Engineer: The target is a response regulator from an unclassified Pedobacter, possibly just one domain of it.

Target sequence: MQGKTPTLTSETLINYYLSQNYMGKITILLVENDKPTQLLLNKFLVMSNFTVLVAENGKQAIENYLDKQCRIDFVITDIMMPEVNGLELLMYIRKQELYQQTPVIGMTSGYSDYLKSISQEKFDALLTKPLDLDHLLVCIESVMQQQAKKQ

Starting minibinder: PSEEEIKEVKKIAAEILKKGGFKDPLDAFRAAKRKVYENGLNDFTSMDIFALFYKVLEAYEEGPEKLDEFLN

Predicted starting complex, target first:
Amino acid sequence: MQGKTPTLTSETLINYYLSQNYMGKITILLVENDKPTQLLLNKFLVMSNFTVLVAENGKQAIENYLDKQCRIDFVITDIMMPEVNGLELLMYIRKQELYQQTPVIGMTSGYSDYLKSISQEKFDALLTKPLDLDHLLVCIESVMQQQAKKQ
Amino acid sequence: PSEEEIKEVKKIAAEILKKGGFKDPLDAFRAAKRKVYENGLNDFTSMDIFALFYKVLEAYEEGPEKLDEFLN
């Protein structure tokens, strides 16, 4: 059975499918090694109608989700993490055919202007801690809109 | 932030939840955050306010007795 919306024009139908694909069905991989921050961000994103997969570091993100080819529409990762840091994780994601176009937002403390500058050229967006949660949502929406226009 | 400021943020969150009229809990959080800053409680980050709001929300959903216990 197909869940089509009858009677819609082609433009309206496209907007309808985009709405369904982005609202209530977007899966975010959250990679954050600070447990209190991870729990709060998880609850906030769930309250904002996202499905959230949680990893404590880049290695766990790879082993538990990326290597298992889980559905991931969006990645939010801390940059400064032990073992596999956020930049290394981003490069890994870009090498995976399934995830090459998956948007990745980096979170940084802002301690290095040079690192932030390099990260902005590689990440789809960069957020500075401490996070403003409304800015996080605006950023996610903006990145998703840019991704939809390329398709 | 001081204990008195923390109690004020919790009170703001509780008042907004009791008043109702929000579309969803995210709208209630946004209203709480706006009110916190309007009252001059600028030492709180967005994350700090959300942490307190969420605990108040959990207590609110359990009922008036639990909410009163958490606020006091």

Analyst: Every structure and outcome here is a computed prediction, not a measurement.

Engineer: The first round is S46D. The binder's S46, on helix 3, touches the target's D132 and hydrogen-bonds to the backbone of its L133. What happens?

Analyst: It is predicted to bind more tightly and becomes the baseline. D46 keeps the hydrogen bond and also rests against L133. Aspartate may be a better partner for that backbone, but it brings a like charge near D132, so the contacts don't fully explain the gain.

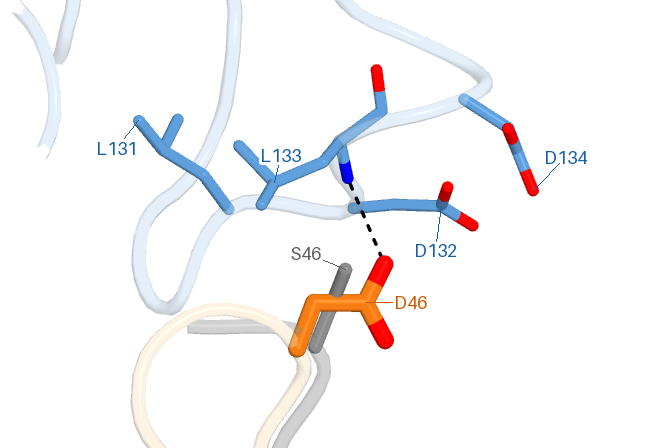
S46D beside target residues L131 to D134, with the old side chain gray, the new one orange and the target's residues blue. Each close-up shows one of several predicted models, with close polar atoms joined by dashes; some don't hold up in repeat predictions, and the text doesn't count them.

Engineer: What about A51G? That helix 3 alanine sits against the target's L40.

Analyst: The ranking is about the same, so the baseline stays. Glycine only grazes L40, which suggests the alanine's methyl group contributes little.

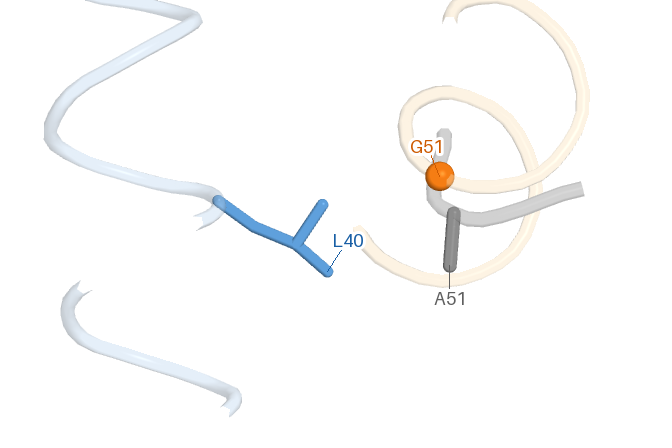
A51G with the target's L40.

Engineer: Next is F50H/F53L/E58Q, all on helix 3. F50 contacts the target's L40, K43, F44, M47 and L133, F53 meets its M47, and E58 brushes its K43.

Analyst: A large predicted loss, with no reliable placement of the binder. Putting polar histidine into a mostly hydrophobic patch is a plausible cause, though the substitutions can't be separated.

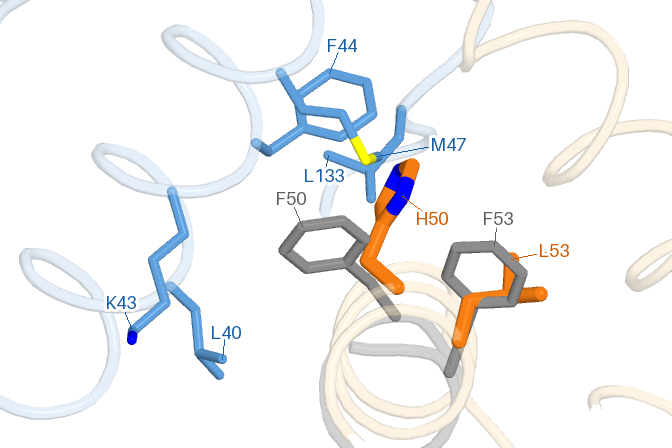
F50H/F53L laid onto the earlier design's pose, with target L40, K43, F44, M47 and L133.

Engineer: And E8R/D24S/M47L? E8 on helix 1 and D24 in a loop have no lasting target contact. The binder's own M47, on helix 3, touches the target's T37, L40, L41 and L133.

Analyst: This ranks better, and all three substitutions join the baseline. L47 keeps the leucine contacts but not T37, and the binder's F50 loses L133. R8 and S24 stay out of contact. Leucine may fill this hydrophobic spot with less flexibility than methionine, but the distant substitutions also make the binder less negative, so none gets sole credit.

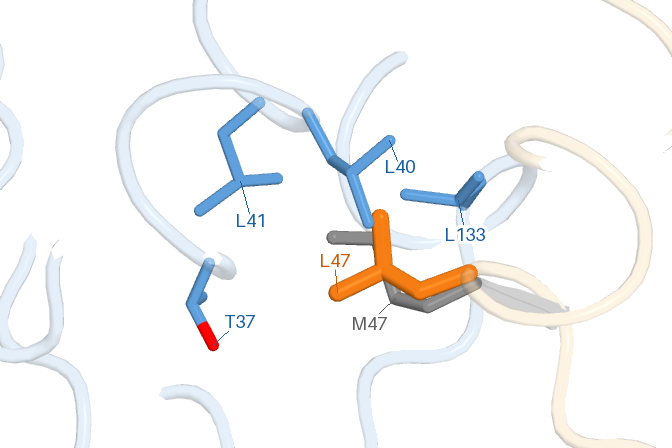
M47L among the target's T37, L40, L41 and L133.

Engineer: How does L26V/F50L/A51V fare? L26, on helix 2, lies against the target's F44, S48 and L137. F50 covers its L40, K43, F44 and M47, and A51 touches L40.

Analyst: It is predicted to bind much more weakly, and its pose is uncertain. All the new residues are hydrophobic, so shape may be the issue: positions 26 and 50 shrink while 51 grows.

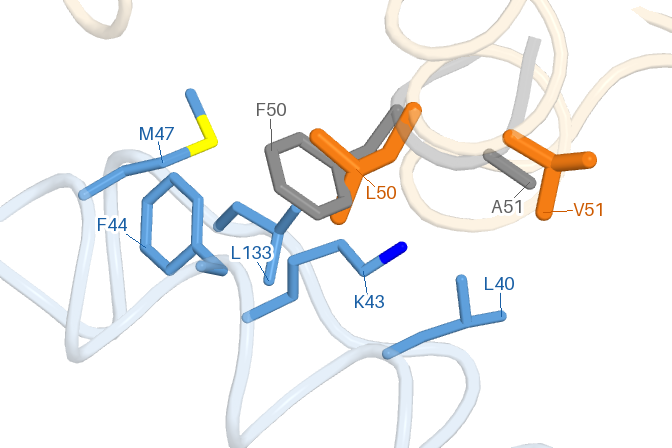
F50L/A51V with the target's L40, K43, F44, M47 and L133.

Engineer: E38A alters a helix 2 residue with no consistent target contact. Does it matter?

Analyst: The predicted binding is essentially unchanged, and the baseline keeps E38. Alanine makes no contact either, so this charge seems unimportant to the interface.

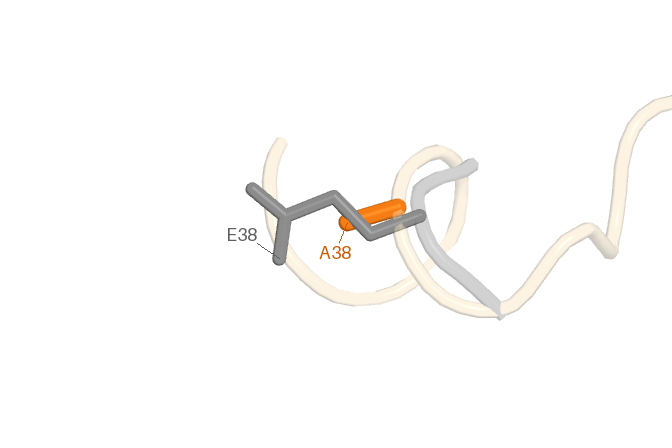
E38A, with no target residue near enough to draw.

Engineer: Then L26Q, replacing the leucine that meets the target's F44, S48 and L137?

Analyst: The modelled interaction gets weaker. Q26 touches the target's F44 and M47 and hydrogen-bonds to S48, but loses L137, while the binder's Y54 loses the target's M47. The new hydrogen bond apparently doesn't repay the lost hydrophobic contact.

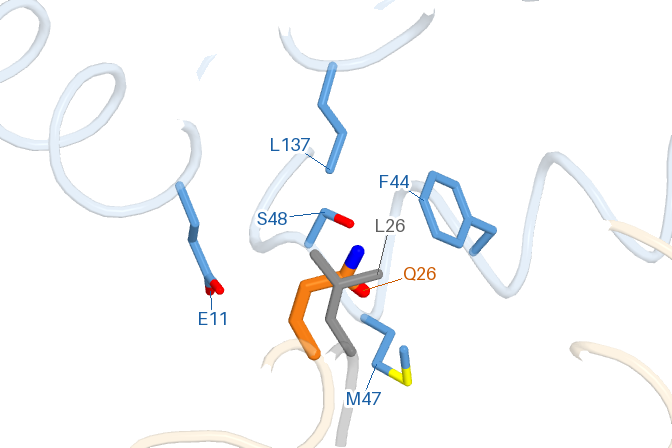
L26Q with the target's E11, F44, M47, S48 and L137.

Engineer: Consider L26M/D46E/F50L. L26 and F50 flank the target's F44, and D46 hydrogen-bonds to its L133 backbone.

Analyst: That ranks far worse, with no dependable pose. Glutamate may be too long for the backbone bond, and leucine lacks the broad face of F50's ring. Either could contribute, as could the methionine.

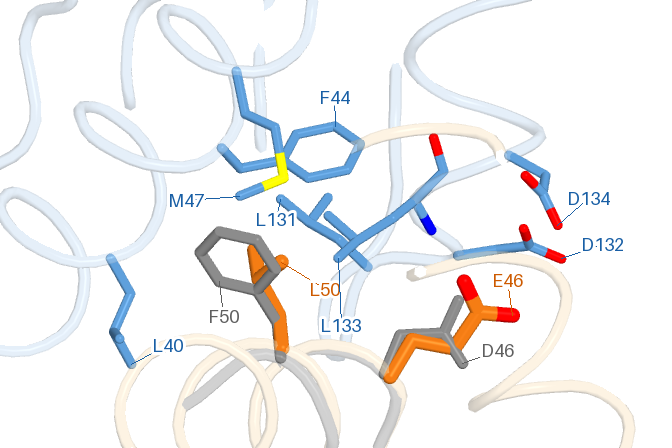
D46E/F50L laid onto the earlier design's pose, with target L40, F44, M47 and L131 to D134.

Engineer: What does F29I do? This helix 2 ring rests on the target's F44 and L133.

Analyst: It is predicted to weaken binding sharply. The binder shifts, and I29 touches the target's M47 instead, while F53 loses that methionine. The binder's F22, S24 and P25 pick up the target's L8, Y16 and L13, respectively. A shorter, branched side chain probably can't fill the ring's place, and the new contacts don't compensate.

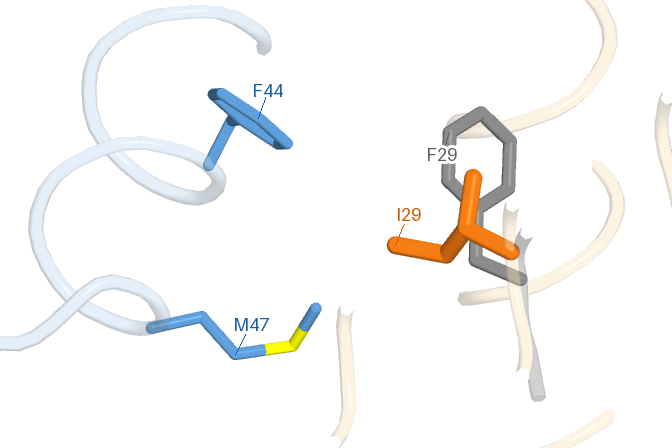
F29I with the target's F44 and M47, the old binder laid onto the new pose.

Engineer: Now F22Y/V36A/Y37R. F22 is in a loop, the others are on helix 2, and none stays in touch with the target.

Analyst: There is no appreciable change in rank, so the baseline holds. The replacements also make no steady contact, which probably explains the tolerance.

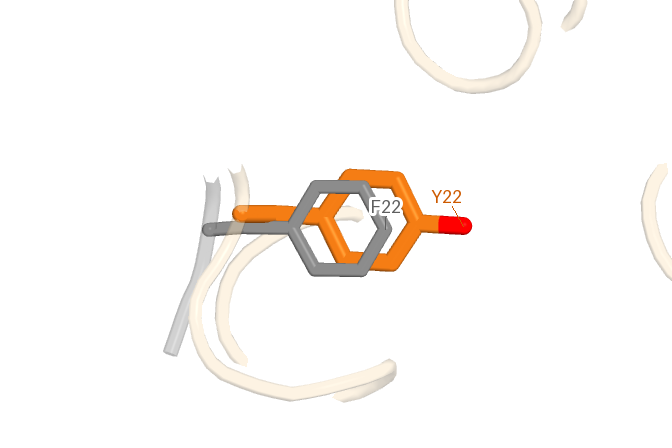
F22Y, with no target residue close enough to show.

Engineer: F29Y adds a hydroxyl to the ring that contacts the target's F44 and L133. What follows?

Analyst: The modelled interaction gets much weaker. Y29 keeps both partners and the binder's F50 even regains L133, so the contacts don't account for it. Perhaps the hydroxyl is costly to bury in such nonpolar surroundings.

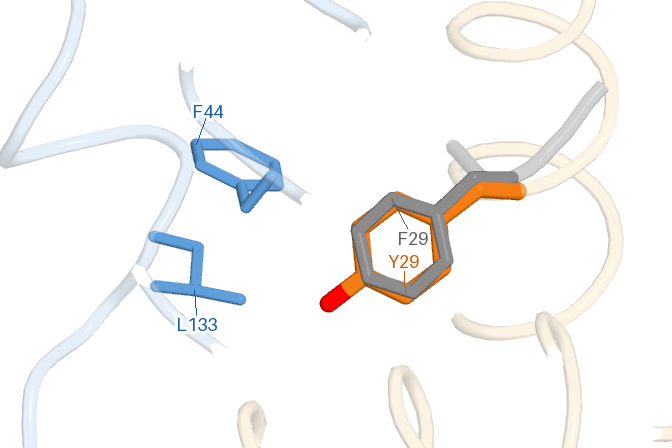
F29Y against the target's F44 and L133.

Engineer: And F29W/A51L/Y54F? F29 meets the target's F44 and L133, A51 its L40, and Y54, on helix 3, its K43 and M47.

Analyst: The predicted loss is large. W29 and L51 keep their partners, but the pose moves, and both F54 and F53 lose the target's M47. The added bulk may push the binder out of position, though no single substitution can be blamed.

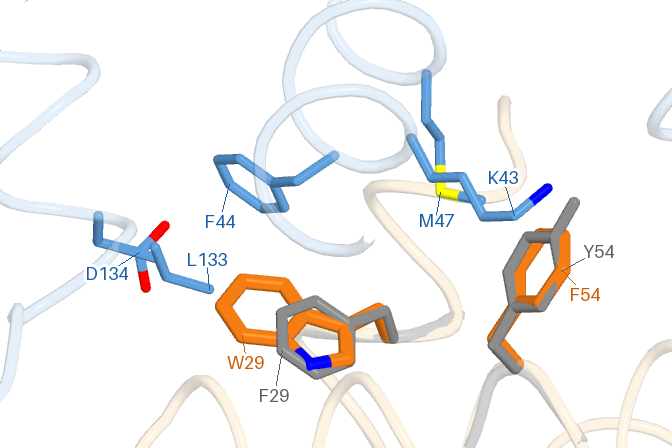
F29W/Y54F with target K43, F44, M47, L133 and D134, the old binder laid onto the new pose.

Engineer: Next comes L26E/F50Y/Y54W. L26 touches the target's F44, S48 and L137, while F50 and Y54 share its K43 and M47.

Analyst: It ranks far worse, and the binder's position is unresolved. A charge at 26 would be unwelcome beside hydrophobic residues, consistent with L26Q, and the larger rings may add crowding.

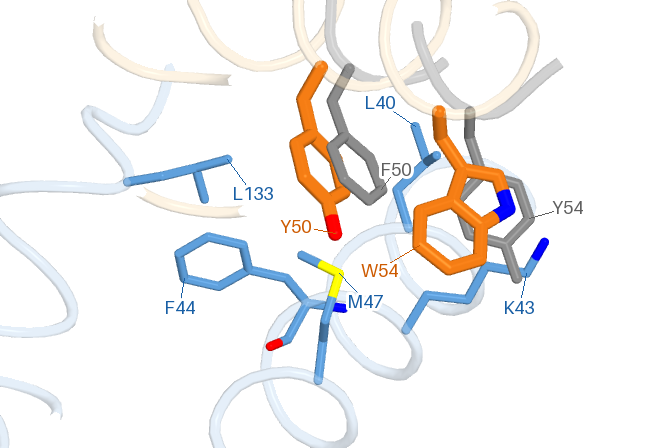
F50Y/Y54W with the target's L40, K43, F44, M47 and L133.

Engineer: D46F replaces the aspartate that lies near the target's D132 and hydrogen-bonds to the L133 backbone. What is the result?

Analyst: Predicted binding is much weaker. F46 touches D132 and L133 but can't form the hydrogen bond. The binder's L26 also loses the target's L137, F29 loses L133, and T45 loses P130. A small polar side chain seems to matter more here than removing the like charge.

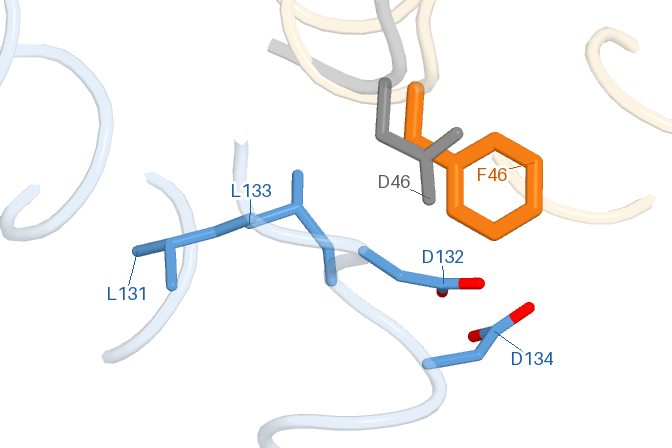
D46F beside the target's L131 to D134.

Engineer: What about S24D/D46S/A51M? S24 has no steady contact, D46 bonds to the target's L133 backbone, and A51 touches its L40.

Analyst: The ranking falls a long way. D24 remains out of contact, S46 keeps the hydrogen bond, and M51 touches L40. The binder's K33 gains a salt bridge to the target's D132 and F50 regains L133, but L47 loses L41. Two substitutions undo parts of earlier gains, and methionine may crowd position 51; their shares are unknown.

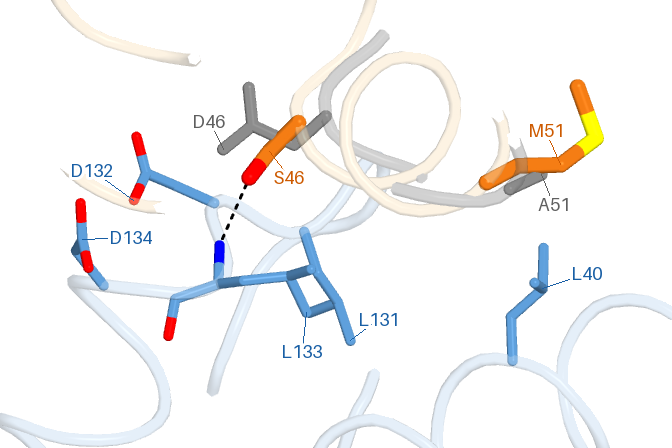
D46S/A51M with the target's L40 and L131 to D134.

Engineer: R30L changes a helix 2 arginine that forms a salt bridge with the target's D134. How does it rank?

Analyst: About level with the baseline, which keeps R30. Leucine hardly reaches D134, so that bridge seems dispensable, perhaps because the binder's K33 also pairs with D134.

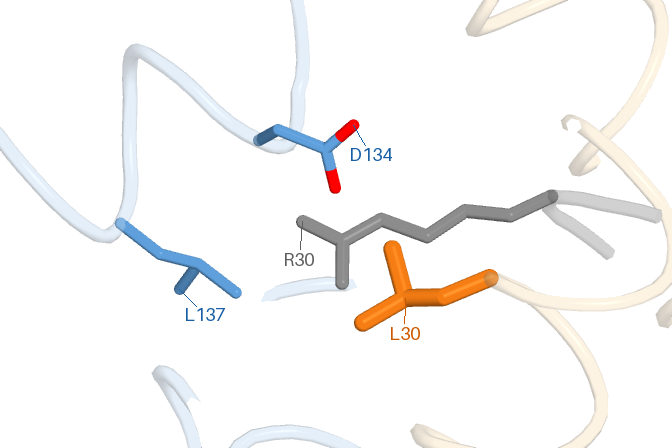
R30L near the target's D134 and L137.

Engineer: Then P25N/L26D/R30Y, all on helix 2. P25 touches the target's M47, L26 its F44, S48 and L137, and R30 pairs with D134.

Analyst: These are predicted to weaken binding greatly, leaving no trustworthy pose. Since R30L is tolerated, the polar replacements at 25 and 26 are the likelier causes, though tyrosine isn't tested alone.

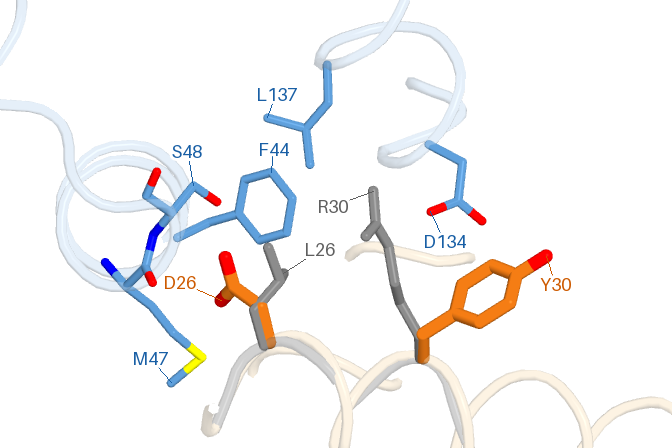
L26D/R30Y laid onto the earlier design's pose, with target F44, M47, S48, D134 and L137.

Engineer: How about R30K/F50M/F53W? R30 bridges to the target's D134, F50 covers its L40, K43, F44 and M47, and F53 touches M47.

Analyst: The modelled interaction is far weaker, and the binder shifts. K30 only skims D134, M50 meets the target's F44 and L133, and W53 has no stable contact. The binder's L26 and F29 gain the target's M47, while Y54 loses it and L47 loses L41. Helix 3 appears to lose its seating, possibly through the changes to both rings.

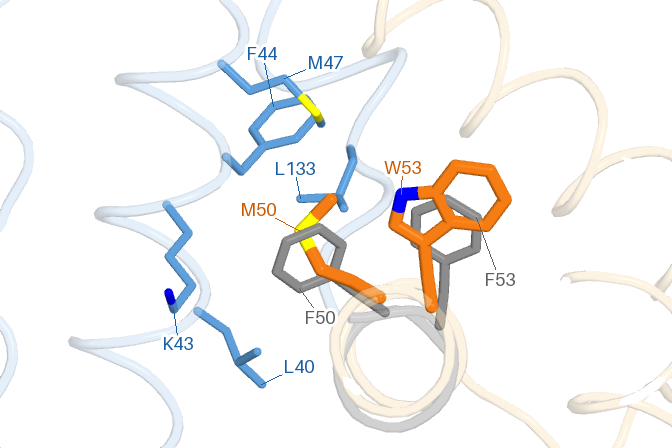
F50M/F53W with the target's L40, K43, F44, M47 and L133.

Engineer: And L47D/F50N/F53H? L47 nestles against the target's L40, L41 and L133, F50 spans L40, K43, F44 and M47, and F53 touches M47.

Analyst: A large predicted loss, with no convincing pose. Together these turn a hydrophobic face polar, and burying it would probably cost favorable interactions with water.

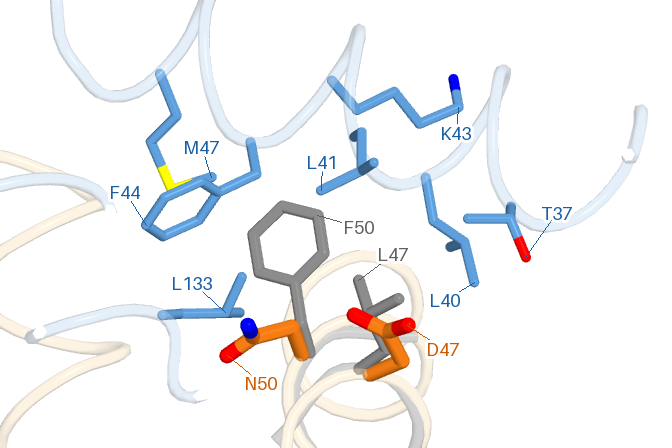
F50N/L47D laid onto the earlier design's pose, with target T37, L40, L41, K43, F44, M47 and L133.

Engineer: Which design is best overall?

Analyst: The baseline from round four, carrying E8R/D24S/S46D/M47L. It ranks far better than the start, and its interface is confidently predicted.

Final sequence: PSEEEIKRVKKIAAEILKKGGFKSPLDAFRAAKRKVYENGLNDFTDLDIFALFYKVLEAYEEGPEKLDEFLN

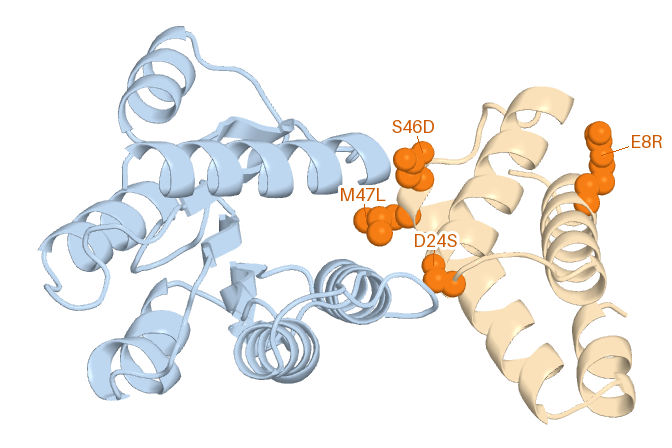
The final complex, with the target pale blue, the binder pale orange and side chains that differ from the start as orange spheres.

Engineer: So what does this target want from a binder?

Analyst: The predictions favor a closely fitted hydrophobic face on binder helices 2 and 3, covering the target's L40, L41, F44, M47, L133 and L137. The clearest preferences are phenylalanine at binder position 29, where even tyrosine fares badly, leucine over glutamine at 26, and aspartate at 46, bonded to the target's L133 backbone.

They also favor keeping L47, F50, F53 and Y54, although these only change alongside other substitutions. Every variant lacking F50 ranks far worse. Position 51 tolerates glycine, while larger residues there appear only in combinations with predicted losses. The salt bridge from R30 looks optional, and the noncontacting positions tried seem permissive.

The things to avoid are polar or charged groups in the hydrophobic face, resizing its rings, and a bulky nonpolar residue at 46.